Student: The target is kynurenine formamidase from Lachnospiraceae. What chemical problem does this site pose?

Tutor: Its strands and a nearby helix present greasy side chains, with charged groups close by. A binder has to cover the first while accommodating the second. All structures and binding effects here come from computation, not laboratory measurement.

Student: The target sequence is: MKLYDISGEQFSAMDAPRHLMTEEGTAQTTLDRSLGICQVAELEGKVTREVLEEVMEEDCERLLIRGDAQITRDGADYLAEKKLVLLGVEQETVGNETSGNDVHQQLLKKGTVIVENLNLEKVTSGHYFLVAAPVKKKHQYGGPIRAVLIEN

The starting design, a helical minibinder of 93 residues, is: MSFEEVERRLKEIIKKMNSKKKARVFLVLLYGAGAVDEDMFDDFLERASEAKEEEFEEVFEEHLEELLEELKKVDFGEEMIHEILKQVEKIAQ

Structure prediction before any mutation:
Amino acid sequence: MKLYDISGEQFSAMDAPRHLMTEEGTAQTTLDRSLGICQVAELEGKVTREVLEEVMEEDCERLLIRGDAQITRDGADYLAEKKLVLLGVEQETVGNETSGNDVHQQLLKKGTVIVENLNLEKVTSGHYFLVAAPVKKKHQYGGPIRAVLIEN
Amino acid sequence: MSFEEVERRLKEIIKKMNSKKKARVFLVLLYGAGAVDEDMFDDFLERASEAKEEEFEEVFEEHLEELLEELKKVDFGEEMIHEILKQVEKIAQ
């Protein structure tokens, strides 16, 4: 059984949806979203609806994107339609310069946990058990994390 | 529910798990501590990854006992305790 430390050299960071940021109740919801089976996909460039429709498996609740990828607005719309629980990327942001802040806010508003600055270099596409843990207790709603994948 | 009762319940559930489920549970419990003990986390990753069954069980038991002692010191709300147990039970299925 192989364990992968997917934390970035700089801080990997988590941002949780606003409704998950209430005091003690949201800690339970954050655990439910940041722990579980994920799909790792290798993608480069613009990640459109069409790309996601082809790559995502039907039951994908948590998606990690390995590669220099930028989620487009229609890609984010598709992820919202799928009710994606968590999206992880290797870049500092999930969007591109044109759509970056809009995509990030759209996903959070729709209940998606966002994880950024991951290191997926040693991880191939497939299914893994994800744990995205806050570095400090106060970071459970947003801030630096440690992230691990457990091989199936 | 007292921590002693939580600990007993966790140990009962964990006892029947294979190594993959045990690794998942350990990381869930470490998350539940609310602060990642980086030394414990790093040591577990180093020693548990690709360990043979016998070595994994030894590594797991050492880390589990230490982690449960740390969790005992944490001032949890009842909601966090219930969420942790919920996640552990999901892993067991």
């Amino acid at each position: 059984m192989k364990l992968y430390d997917i934390s970035g050299e700089q801080f990997s960071a988590m941002d949780a949806p606003r409704h998950l940021m209430t005091e003690e109740g949201t800690a339970q919801t954050t655990l439910d979203r940041s722990l579980g089976i994920c799909q790792v996909a290798e993608l480069e460039g613009k990640v459109t609806r069409e790309v996601l429709e082809e790559v995502m498996e039907e039951d994908c609740e948590r998606l990690l994107i390995r590669g220099d990828a930028q989620i487009t607005r229609d890609g984010a719309d598709y992820l919202a339609e799928k009710k994606l629980v968590l999206l992880g990327v290797e870049q500092e942001t999930v969007g591109n310069e044109t759509s970056g802040n809009d995509v990030h806010q759209q996903l959070l508003k729709k209940g998606t946990v966002i994880v950024e600055n991951l290191n997926l270099e040693k991880v191939t596409s497939g299914h893994y058990f994800l744990v995205a843990a806050p570095v400090k207790k106060k970071h459970q709603y947003g801030g630096p994390i440690r992230a691990v994948l457990i091989e199936n | 529910m007292s921590f002693e009762e939580v600990e007993r319940r966790l140990k009962e559930i964990i006892k029947k798990m294979n190594s993959k489920k045990k690794a998942r549970v350990f990381l869930v419990l470490l998350y539940g501590a609310g602060a990642v003990d980086e030394d414990m986390f790093d040591d577990f990753l180093e020693r548990a990854s690709e360990a043979k069954e016998e070595e994994f069980e030894e590594v797991f038991e050492e880390h589990l006992e230490e982690l449960l002692e740390e969790l005992k010191k944490v001032d949890f709300g009842e909601e966090m305790i219930h969420e942790i147990l919920k996640q552990v039970e999901k892993i067991a299925q």

Binder Y31, in helix 2, rests against target L31, A132, A133 and P134. Which way does Y31W shift affinity?

Tutor: Upward; predicted affinity rises. Tryptophan adds contacts with target T30, L35, V131 and Q140, and hydrogen-bonds to S34 and the A132 backbone. The larger ring probably fills this mostly nonpolar patch better. The mutant becomes the best design so far, and further swaps build on it.

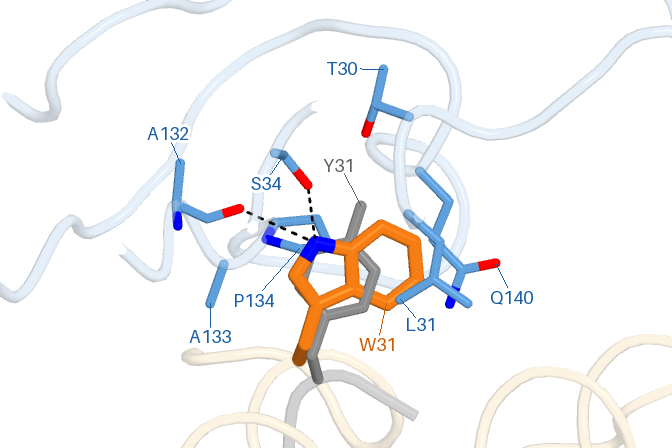
Y31W near target L31, S34, A132, A133 and P134, with the old side chain gray, the new one orange and target residues blue. In every panel, a dashed line is a polar contact in that particular model; only those that persist from model to model count as bonds in the text.

Student: Binder L27, also in helix 2, lies on target V131, V148 and I150. Is the effect of L27R positive, negative or null?

Tutor: Strongly negative, as modelled. Arginine touches target F129 and I150 but loses both valines, and the binder shifts position. A charge is probably costly on such a greasy surface, so leucine stays.

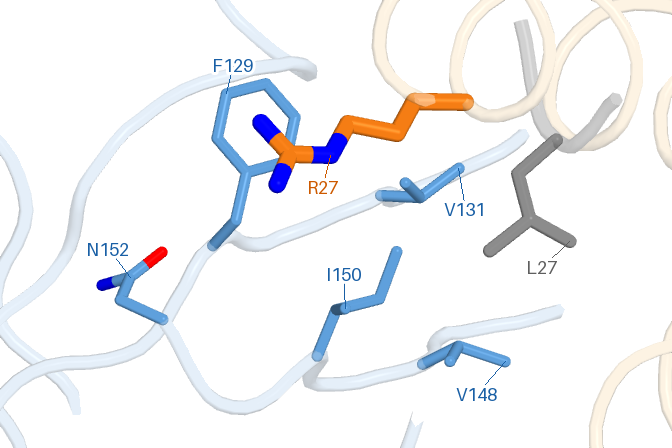
L27R with target F129, V131, V148 and I150.

Student: Back at binder W31, with its broad packing and hydrogen bonds, what's the likely effect of W31Q?

Tutor: Likely a loss in binding. Glutamine keeps the hydrogen bonds to target S34 and A132 but gives up T30, L35, P134 and Q140. Those bonds apparently cannot replace the ring's bulk.

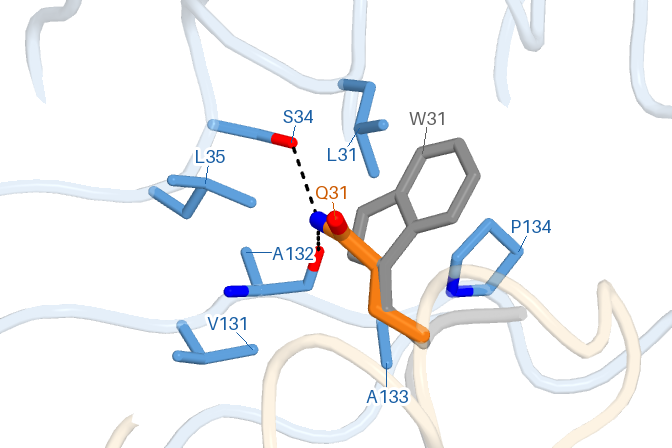
W31Q with target L31, S34, L35, A132 and P134.

Student: Binder A35 makes backbone hydrogen bonds with target P134 and V135 and touches R146. Gain, loss or no change from A35Q?

Tutor: A predicted loss. Glutamine only grazes P134 and V135, and the backbone bonds disappear. A longer side chain may prevent the two backbones from approaching closely.

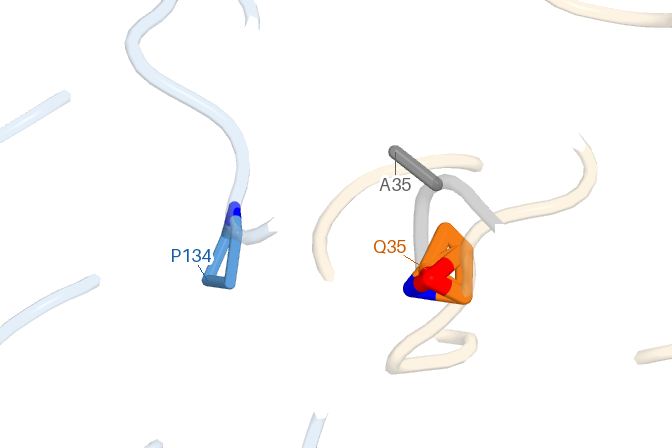
A35Q near target P134, with the old binder laid onto the new pose.

Student: Binder R24 lies against target F129 and I150 and hydrogen-bonds to N152. Where does R24W move affinity?

Tutor: Downward, the predictions say. Tryptophan keeps the packing and adds target G36, but loses the bond to N152. Arginine may suit this spot by offering both a greasy stem and a polar tip.

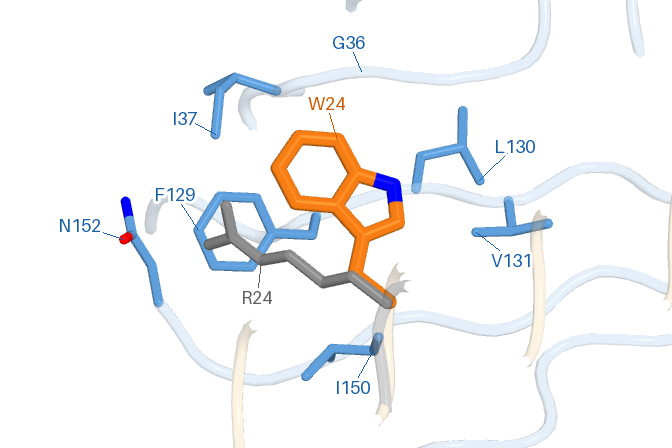
R24W with target G36, F129, I150 and N152.

Student: In helix 3, binder L45 contacts target L3, D5 and V148. Is L45N positive, negative or null?

Tutor: Negative, by a wide predicted margin. Asparagine still touches L3 and hydrogen-bonds to its backbone, but leaves D5 and V148. The new bond seems poor compensation for lost nonpolar cover.

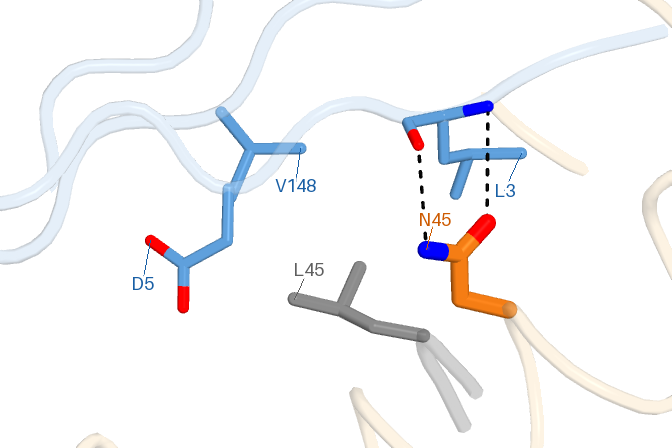
L45N with target L3, D5 and V148.

Student: Binder A48 just brushes target M1 and L3. What should I expect from A48G?

Tutor: Likely weaker binding. Glycine brushes the same residues, so the contacts don't explain it. Its flexibility might loosen helix 3, but that is a guess. Alanine stays.

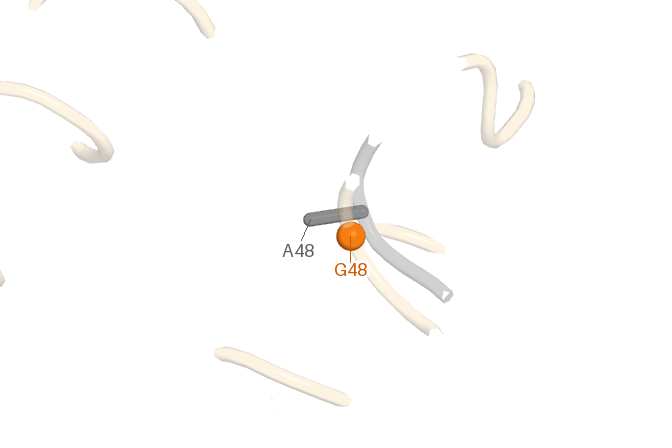
A48G, with no target residue close enough to be drawn.

Student: Binder A23, in helix 2, touches target M1. Gain, loss or no change from A23E?

Tutor: A predicted gain. Glutamate still touches M1, so its own contacts offer little explanation. Nearby, binder F26 now reaches target M1 and L3, and binder L27 reaches F129, though other contacts fade, including binder W31's bond to S34. The helix may settle a little differently. Y31W/A23E is now the best design so far and the base for further swaps.

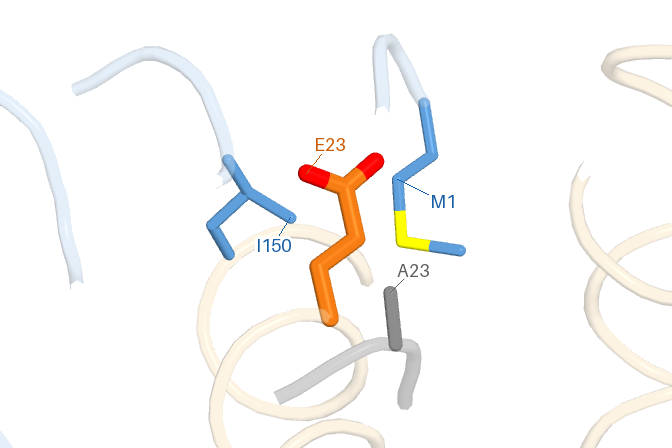
A23E with target M1 and I150.

Student: In that design, binder K90 in helix 5 forms a salt bridge with target D32. Which way does K90E push affinity?

Tutor: Neither way; predicted affinity is about the same. Glutamate makes no lasting contact with the target. The bridge may be worth little because water competes for both charges. The swap is not kept.

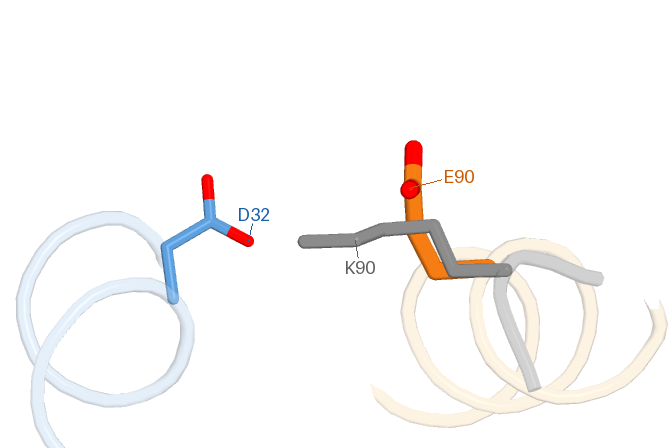
K90E with target D32.

Student: Binder K86 also forms a salt bridge with target D32. Positive, negative or null for K86H?

Tutor: Essentially null in the predictions. Histidine hydrogen-bonds to D32 instead, which appears to serve about as well. Lysine remains.

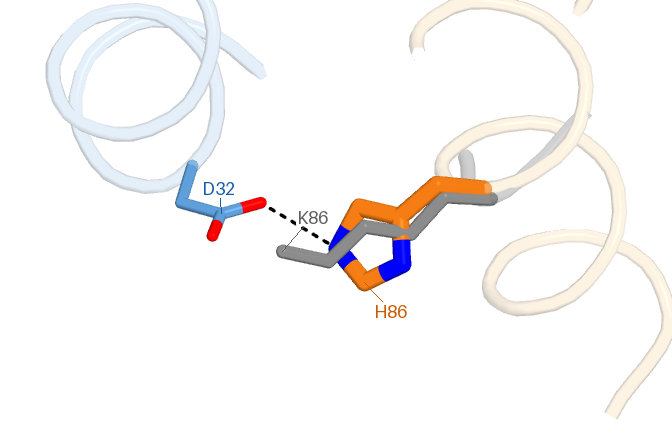
K86H with target D32.

Student: Binder F41, in helix 3, leans on target R146. What's the likely effect of F41H?

Tutor: Likely a large loss. Histidine still contacts R146, but binder G34 loses its backbone bond to target K136, and binder E38 its salt bridge to K137. The smaller, more polar ring may support this region less well.

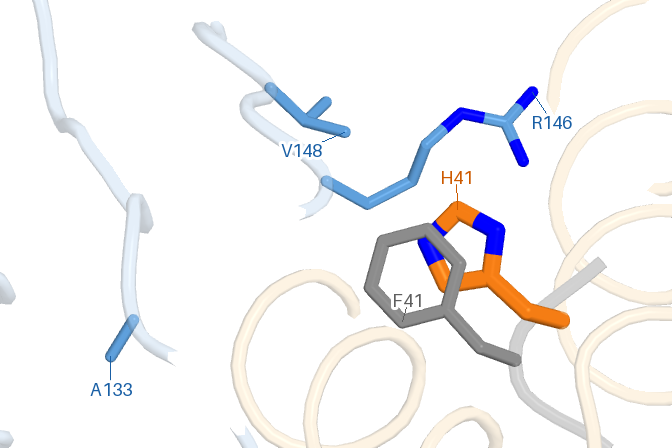
F41H with target A133, R146 and V148.

Student: Binder V36 is only just in reach of target K136. Gain, loss or no change from V36L?

Tutor: No real change is predicted. Leucine hardly meets K136 either, although binder F41 picks up target V148. The extra carbon seems to have little to cover, and valine stays.

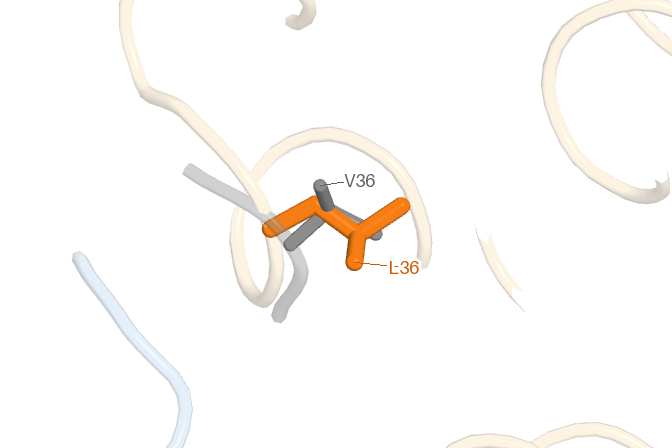
V36L, with no target residue near enough to be shown.

Student: Binder W31 now sits against target L31 and A133. In which direction does W31L shift affinity?

Tutor: Sharply downward, as computed. Leucine contacts target V131, A132, A133 and R146 but leaves L31, while binder F26 slips off target M1 and L3. Being greasy is apparently insufficient here; the broad, flat ring probably helps seat the whole helix.

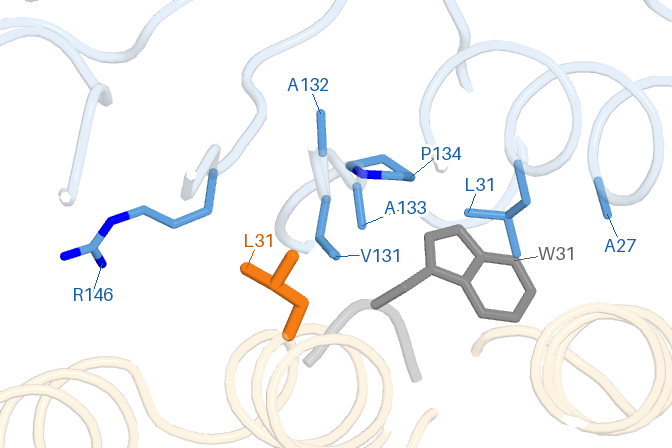
W31L with target L31, V131, A132, A133 and R146.

Student: Binder A48 still only skims target M1 and L3. With A23E present, is A48G positive, negative or null?

Tutor: About null in this prediction. Glycine skims M1 alone, and binder D39 gains a salt bridge with target K138. The same swap was unfavorable earlier, so its cost may depend on the background or simply be uncertain. Alanine is retained.

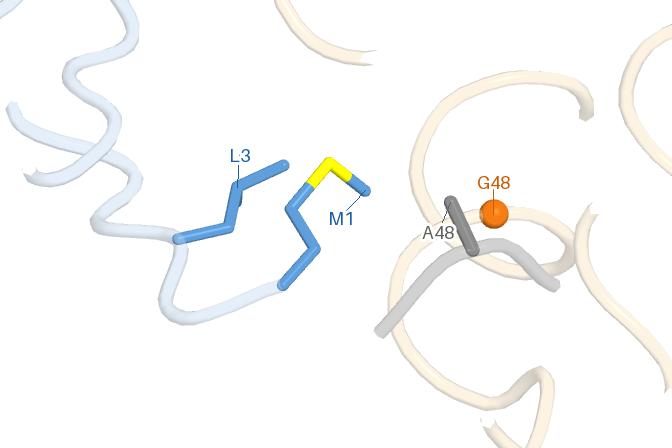
A48G with target M1 and L3.

Student: Binder L45 currently rests on target D5 and V148. What would L45H likely do?

Tutor: Likely cause a large loss. The mutant cannot be placed reliably on the target, so its contacts are unknown. Together with asparagine, it suggests that polar groups suit this position poorly.

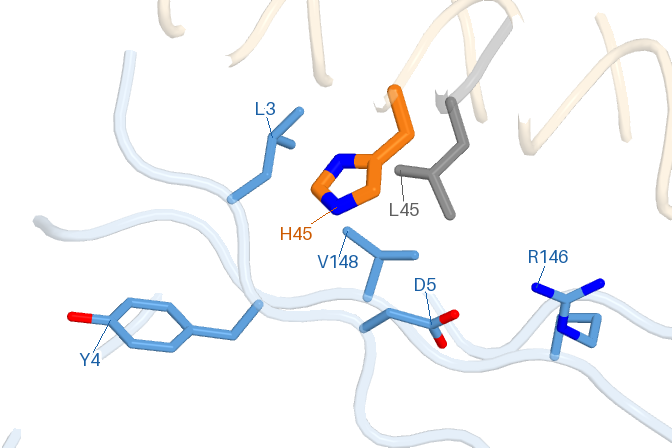
L45H near target L3, D5 and V148, with the mutant laid onto the earlier design's pose.

Student: Returning to binder F41 against target R146, gain, loss or no change from F41D?

Tutor: A heavy predicted loss. Despite its opposite charge, aspartate scarcely reaches R146, and binder E38 loses its salt bridge to that arginine. As with histidine, the likely problem is giving up a large nonpolar face.

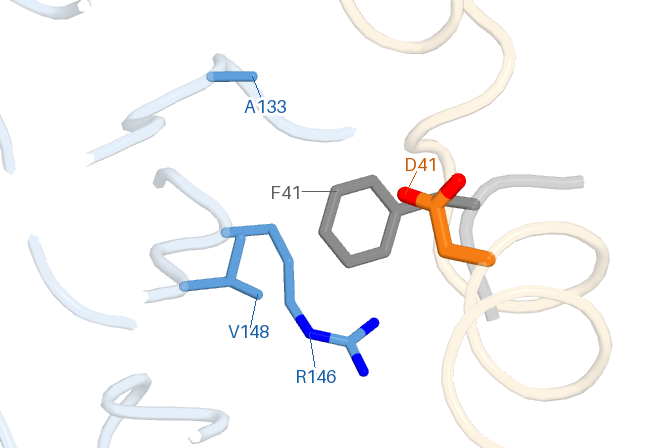
F41D with target A133, R146 and V148.

Student: Binder L27 now covers target F129, L130, V131, V148 and I150. Which way does L27N move affinity?

Tutor: Steeply downward in the model. Asparagine loses L130 and V148, and the binder changes position. It is neutral and near leucine's size, so polarity, more than charge alone, probably explains why both it and arginine fare badly.

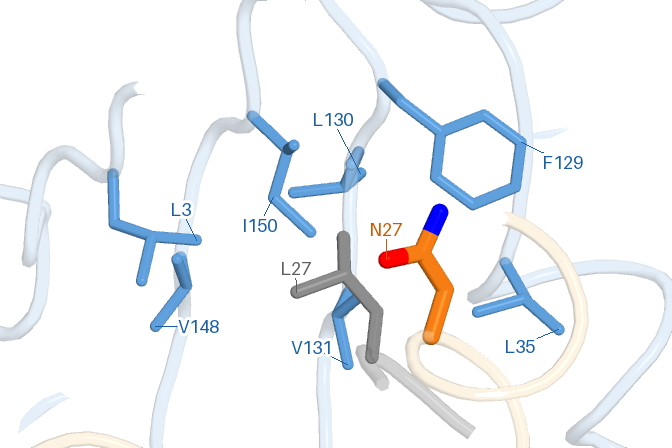
L27N with target F129, L130, V131, V148 and I150.

Student: Which design is best overall?

Tutor: Y31W/A23E, which is predicted to bind far better than the starting design, with a confidently modelled interface.

Its sequence is: MSFEEVERRLKEIIKKMNSKKKERVFLVLLWGAGAVDEDMFDDFLERASEAKEEEFEEVFEEHLEELLEELKKVDFGEEMIHEILKQVEKIAQ

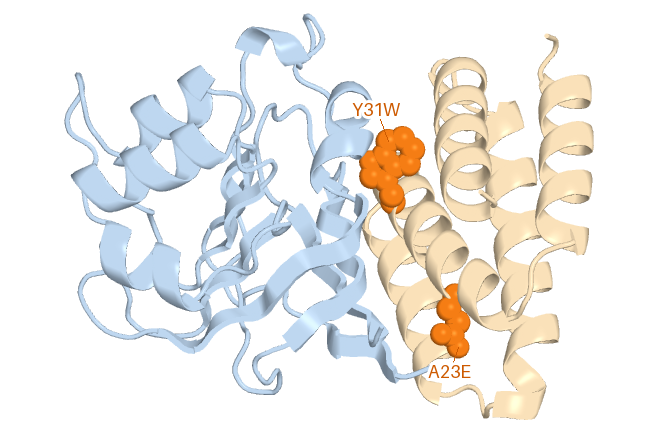
The whole final complex, with the target pale blue, the binder pale orange and side chains that differ from the start as orange spheres.

Student: So what does this target want from a binder?

Tutor: The predictions favor a nonpolar core supplied by helices 2 and 3. That means a large aromatic at binder position 31, tryptophan being the best tried, against target L31 and A133. It also means leucine at 27 over target V131, V148 and I150, leucine at 45 beside target V148, and phenylalanine at 41 against target R146.

Around that core, they favor a small residue at binder 35, arginine at 24 within reach of target N152, and glutamate at 23, though the reason for that glutamate is unclear. Binder 86, 90 and 36 each tolerate the one swap tried, while glycine at 48 offers no benefit.

They argue against polar or charged side chains at binder 27, 41 and 45, against shrinking 31, and against lengthening 35. In these models, a hydrogen bond or an opposite charge does not make up for lost packing in the core.